Scientist: Which surface does this 94-residue minibinder cover on its target, an aldolase/citrate lyase family protein from Gammaproteobacteria?

Target, possibly a single domain: MPGSDPRLLVKARTLPTDVVMIDLEDGVAPETRAATREAVARAVSEGGFGPREVVVRINALDTPYGADDLAAIAPAGPDAIVVP

Starting binder: MELRIILELPGGNKVIFIRDKEKNEFFAYIASNDKEIKKELEKYPGLGRIKLIKSSKDFEEMIKKANEVIKEILGKKEKITLKELKKVYKSAVQ

The two are predicted to dock like this:
Amino acid sequence: MPGSDPRLLVKARTLPTDVVMIDLEDGVAPETRAATREAVARAVSEGGFGPREVVVRINALDTPYGADDLAAIAPAGPDAIVVP
Amino acid sequence: MELRIILELPGGNKVIFIRDKEKNEFFAYIASNDKEIKKELEKYPGLGRIKLIKSSKDFEEMIKKANEVIKEILGKKEKITLKELKKVYKSAVQ
Repeated sequence: MPGSDPRLLVKARTLPTDVVMIDLEDGVAPETRAATREAVARAVSEGGFGPREVVVRINALDTPYGADDLAAIAPAGPDAIVVP
Repeated sequence: MELRIILELPGGNKVIFIRDKEKNEFFAYIASNDKEIKKELEKYPGLGRIKLIKSSKDFEEMIKKANEVIKEILGKKEKITLKELKKVYKSAVQ
């Protein structure tokens, strides 16, 4: 699910699924990627996903966004980070 | 306690890095969705473990081993560069 949509972030907490994947790249406009990163880091650190595995997919490390994504998302405490 | 960092490779293959904060260790292995590649990977139960206080030399040896397995099982279609993995390592130790 794209991380830029706050309604999807709320909905993800209620979905009947074992894994929630939050994407910072696919479905996220480049100009919104920094703001999306920070909103997703906040949502992950706030929790509320219950027993679900929280996975965040960041932008590639060879883009202007990837290193900052990794630095922000890692301390927020997801179960996994996917690096494309 | 644990953070997994999953580096995607072509063909549905992955290098998975695991940061175990309780043991202060960093561990890696290669995974695949391809049944034949999965079977070949059984020969390589892991790429090694690094105590996070250790020198970057141990990390470089883990990368050499990863590239050897990639070459033998996945061919030369993909190679993990040290630059990209330094970024992963730095984030895992922070």

Colleague: It covers a largely hydrophobic strand, target A80 to V83, and the neighboring helix around L70. The binder's first strand pairs with that strand through backbone hydrogen bonds, while its third helix rests against L70. All structures and outcomes here are computed predictions, untested by experiment.

Scientist: The first round makes I5->M/L7->W/E8->V/S91->L in the binder. What do the original residues touch?

Colleague: I5 grazes target I81 and V83, L7 meets V83, and S91 meets L70. E8 forms a salt bridge with target R57, hydrogen-bonds to V83's backbone and touches V82 and P84. The set is predicted to destabilize the complex greatly. No reliable pose emerges, and no single change can be blamed.

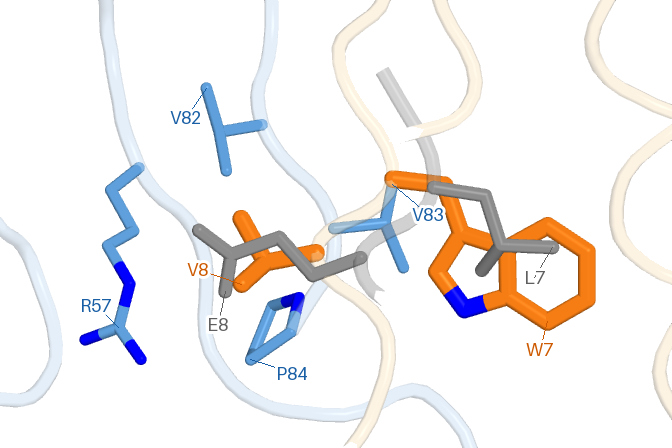
Binder E8->V and L7->W overlaid on the earlier pose near R57, V82, V83 and P84, with old side chains gray, new ones orange and target residues blue. Dashes in these pictures mark polar contacts in a single prediction; only those that persist from model to model count as bonds in the text.

Scientist: What about L3->M/R4->Y/E8->I/S91->E?

Colleague: Besides revisiting E8 and S91, this replaces L3, nestled among target A74, P78, A80 and I81, and R4, which forms a salt bridge with target E53. The modelled interface deteriorates sharply, leaving the placement uncertain. Losing both salt bridges may contribute.

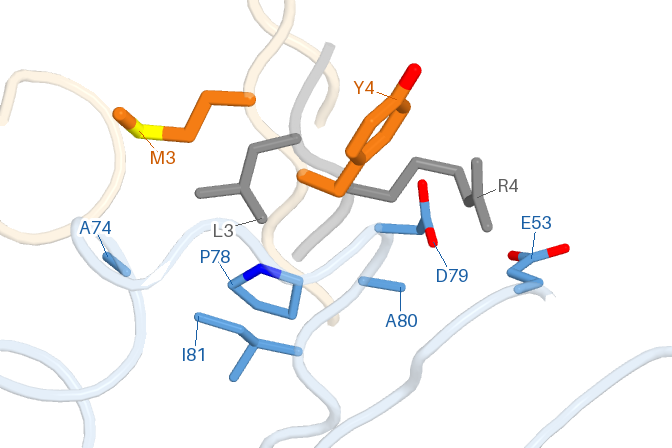
R4->Y and L3->M overlaid on the earlier pose near target E53, A74 and P78 to I81.

Scientist: And L9->G, further along the first strand?

Colleague: L9 has no lasting target contact. The change is expected to reduce affinity. Glycine makes no contact either, but its flexibility may loosen the strand.

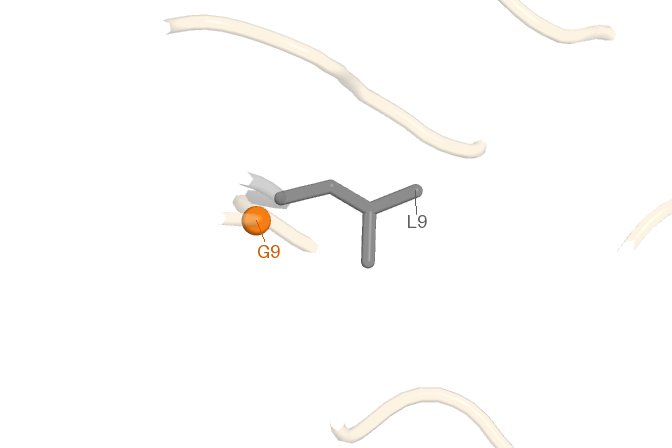
L9->G, with no target residue close enough to draw.

Scientist: What does R4->N do alone?

Colleague: Beyond its salt bridge, R4 touches target A80 and pairs with the backbone of D79 and I81. Predicted affinity falls steeply, with no dependable pose. Asparagine is short, neutral and a poor strand former, so both charge pairing and backbone geometry could suffer.

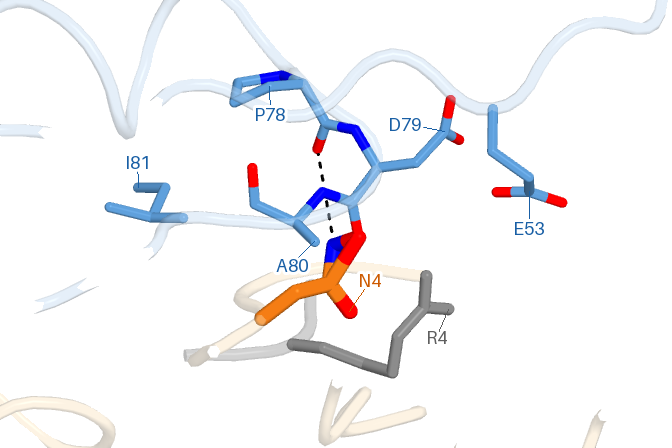
R4->N beside target E53 and P78 to I81.

Scientist: How does L3->R/I5->L/E8->K/V88->A fare?

Colleague: It alters three target-facing strand residues and V88, which brushes target L61 and L70 from the third helix. It is predicted to destabilize the complex severely, and no clear pose remains. Plausibly, arginine suits L3's hydrophobic site poorly and lysine repels target R57.

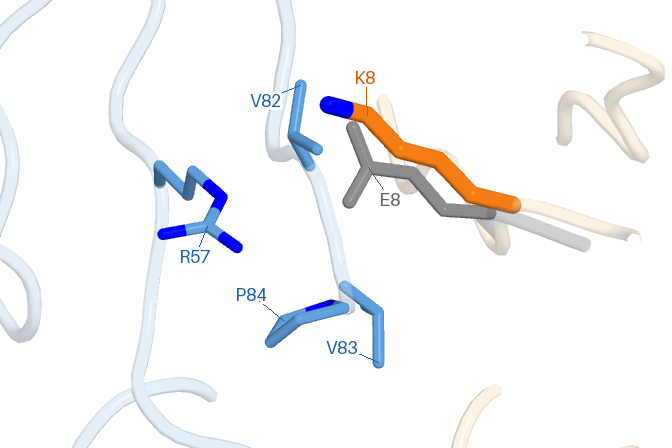
E8->K overlaid on the earlier pose near target R57 and V82 to P84.

Scientist: Still from the starting design, what about E2->K/K87->L/S91->A/V93->L?

Colleague: E2 grazes target D79, K87 grazes L61 and L70, S91 rests on L70, and V93 has no steady contact. The modelled interface improves, and all four changes enter the running best. Binder L87 now lies against target L61 and A67, while A91 keeps the L70 contact. Nonpolar side chains probably suit that patch, though no change is isolated.

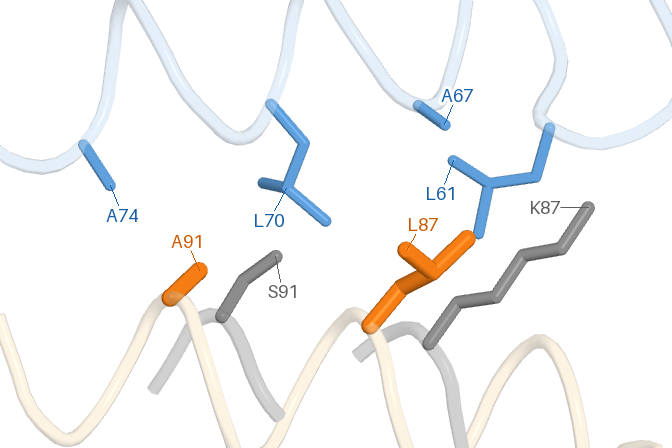
K87->L and S91->A with target L61, A67, L70 and A74.

Scientist: What happens on adding P10->F?

Colleague: P10, in the first strand, has no steady target contact. This change is expected to enhance affinity greatly and is carried forward. F10 also stays off the target, but binder I5 now settles against target I81. Replacing proline restores a backbone NH and may let the pairing strand sit better.

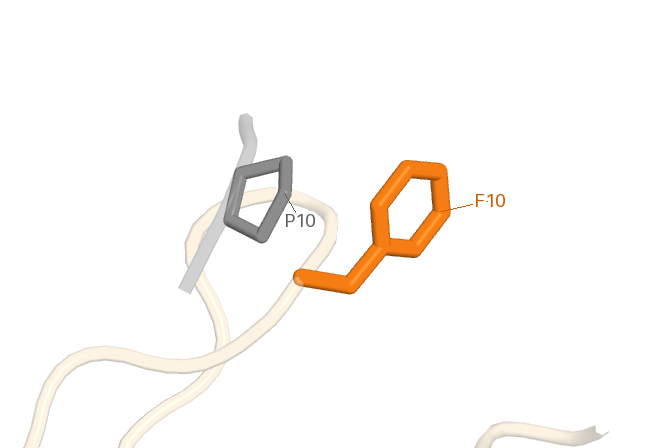
P10->F, with no target residue within drawing range.

Scientist: And F27->Y/K71->E/E84->S/L93->V?

Colleague: Only E84, in the third helix, contacts the target, at L61. The combination is predicted to destabilize the complex. S84 merely brushes L61, and binder I5 loses its packing on target I81. Serine may be too short, although the other changes could matter.

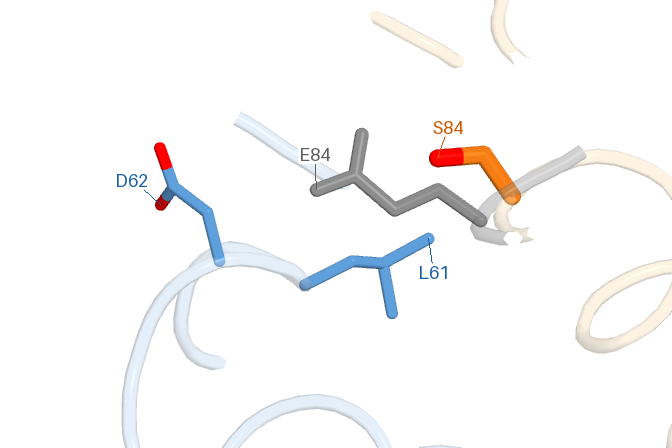
E84->S near target L61 and D62.

Scientist: What follows from L3->P/E8->D/V88->A/A91->I?

Colleague: In the running best, L3 touches target P78, A80 and I81, and E8 lies along V82 to P84, without the R57 salt bridge. V88 skims target L61 and L70, and A91 rests on L70. The modelled interface deteriorates badly, with no trustworthy pose. Proline may distort the strand, and isoleucine may crowd L70.

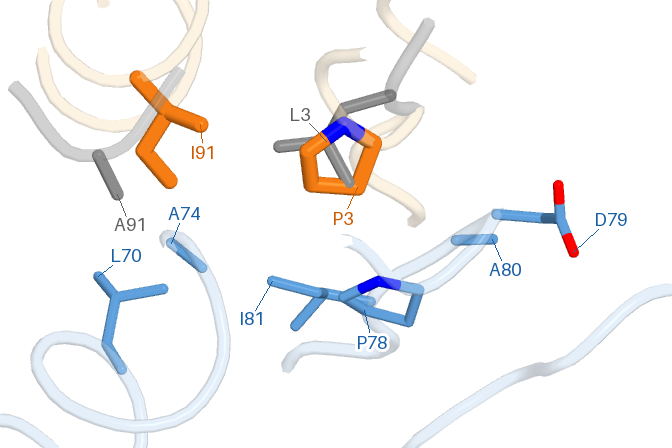
L3->P and A91->I with target L70, A74 and P78 to I81.

Scientist: How about F27->Y/K38->R/V69->S/E84->K?

Colleague: Again only E84 touches the target, at L61. This round is expected to reduce affinity substantially. Yet K84 keeps that contact and adds a salt bridge to target D62, while binder L3 loses target A80 and I5 loses I81. Perhaps the other changes disturb the binder's fold, outweighing the new charge pair.

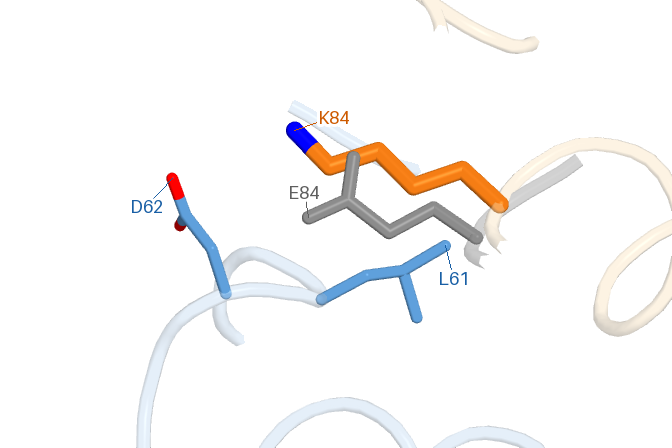
E84->K beside target L61 and D62.

Scientist: What about M1->E/I6->V/E8->V/Q94->N?

Colleague: The terminal residues M1 and Q94 lightly touch the target around A74. I6 pairs with the backbone of target I81 and V83 and, like E8, leans on V82. The changes are predicted to destabilize the complex strongly, leaving no convincing pose. The smaller valines might cover V82 less well.

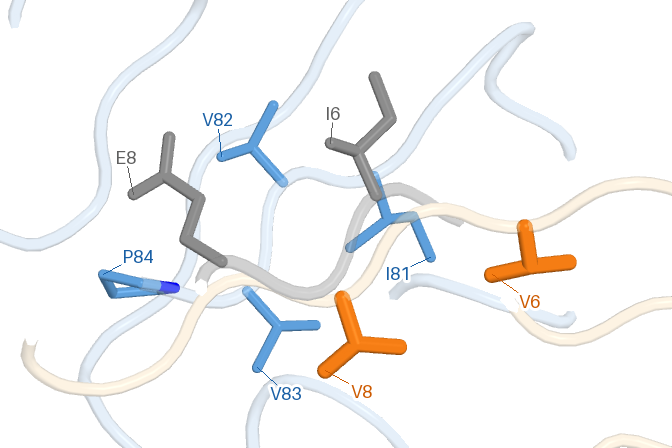
E8->V and I6->V overlaid on the earlier pose along target I81 to P84.

Scientist: And K2->H/L3->I/R4->Q/Q94->V?

Colleague: K2 skims target P78 and D79, L3 fills its hydrophobic site, R4 pairs with E53, and Q94 grazes A74 and P75. Expected affinity drops sharply. V94 gains packing on target A74 and P75, but I3 makes only glancing contacts, and Q4 keeps the backbone bonds without the salt bridge. Those strand losses likely outweigh the gain.

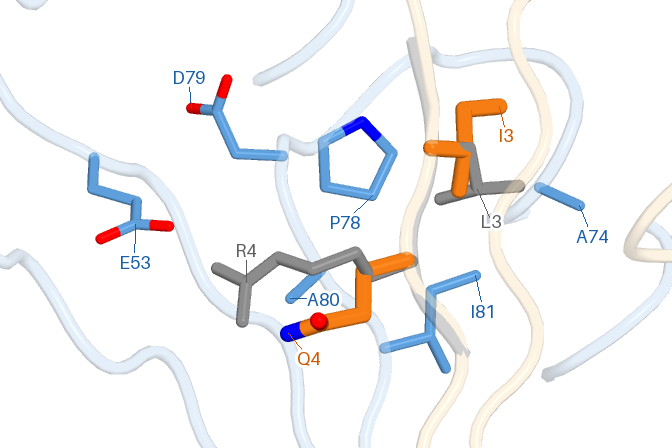
R4->Q and L3->I near target E53, A74 and P78 to I81.

Scientist: What does K43->E do in the first helix?

Colleague: K43 has no lasting target contact. The modelled interface deteriorates greatly. E43 has none either, while binder L3 gains target A74 and I5 loses I81. These shifts don't explain so large an effect.

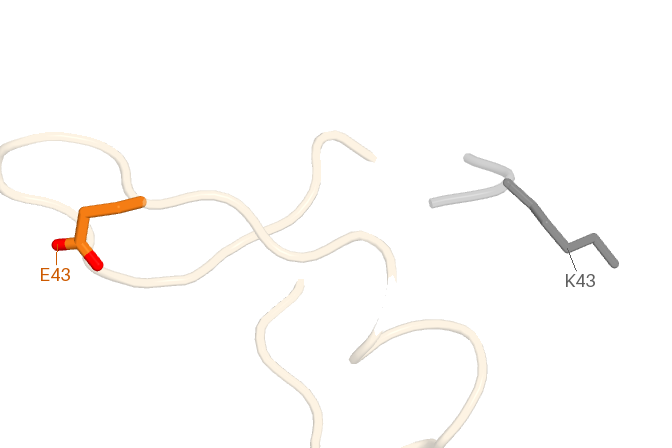
K43->E, with the old binder overlaid on the new pose and no target residue nearby.

Scientist: How does K2->E/I6->L/E8->F/A91->Y turn out?

Colleague: K2 sits near target D79, I6 and E8 meet V82, and A91 meets L70. This is predicted to destabilize the complex severely, and the pose is unresolved. The aromatic rings may be too bulky for these sites.

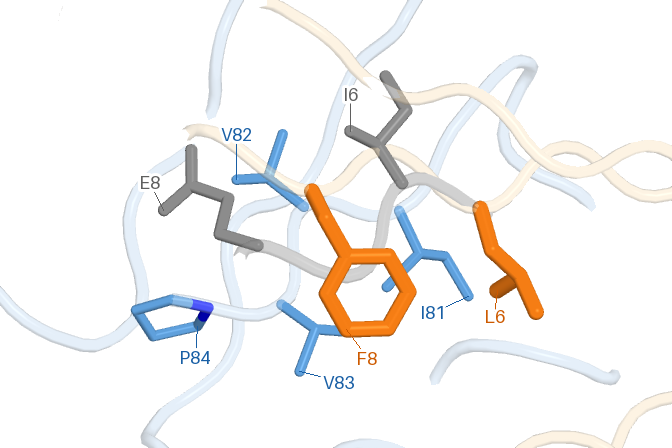
E8->F and I6->L along target I81 to P84.

Scientist: And T81->S, in a binder loop?

Colleague: T81 makes no steady target contact. The change is expected to reduce affinity. Serine makes none either, so contacts offer no explanation.

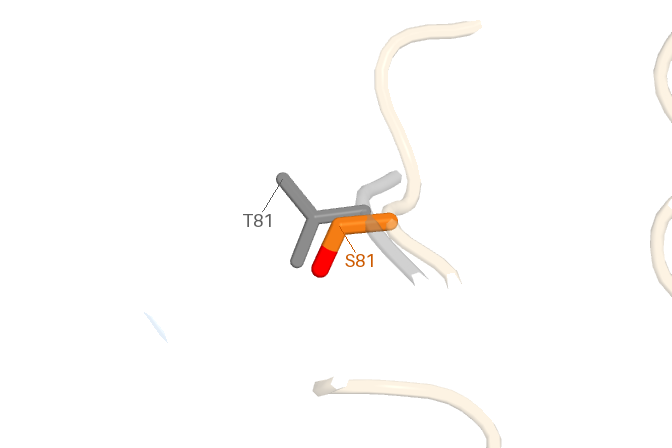
T81->S, with no target residue close enough to show.

Scientist: What about K14->Y, in the second strand?

Colleague: K14 has no persistent partner on the target. The modelled interface deteriorates sharply. Y14 has none either, and binder I5 loses target I81, although E8 regains target R57 and L87 regains L61. An indirect shift of the binder's sheet is possible, but the cause is unclear.

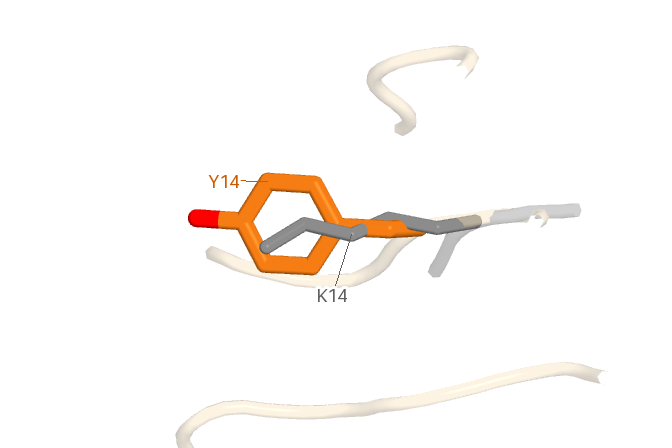
K14->Y, with no target residue in range.

Scientist: Which design is best overall?

Colleague: The one carrying E2->K/P10->F/K87->L/S91->A/V93->L. Its interface is confidently modelled, and its predicted affinity is far above the starting design's.

Final binder: MKLRIILELFGGNKVIFIRDKEKNEFFAYIASNDKEIKKELEKYPGLGRIKLIKSSKDFEEMIKKANEVIKEILGKKEKITLKELKLVYKAALQ

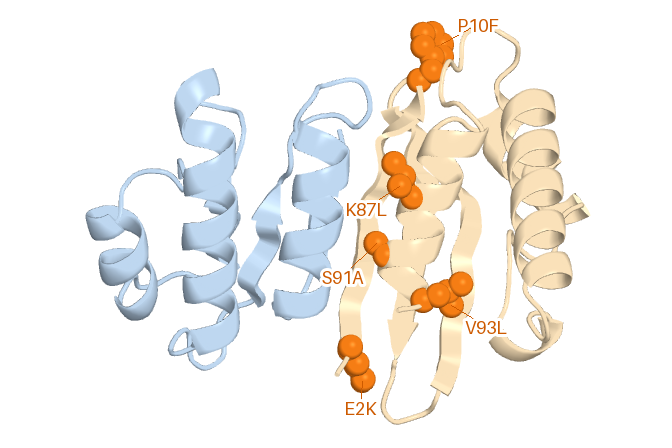
The whole final complex, with the target pale blue, the binder pale orange and side chains that differ from the start as orange spheres.

Scientist: So what does this target want from a binder?

Colleague: The predictions favor a strand whose positions 4, 6 and 8 pair with the backbone of target D79, I81 and V83. Hydrophobic binder L3, I5, I6 and L7 cover that stretch, R4 supplies a long, positive partner for target E53, and E8 lies against V82 and P84. On the third helix, they favor E84 reaching target L61 and a small residue at 91 against L70, though that evidence comes from combined changes. Away from the interface, they prefer phenylalanine to proline at binder position 10.

They disfavor glycine at binder position 9 and removing R4's charge. Every combination replacing L3 or E8, or putting a large residue at 91, also fares much worse. Added peripheral contacts do not rescue designs whose strand packing loosens, and even positions off the interface, such as binder K14 and K43, call for care.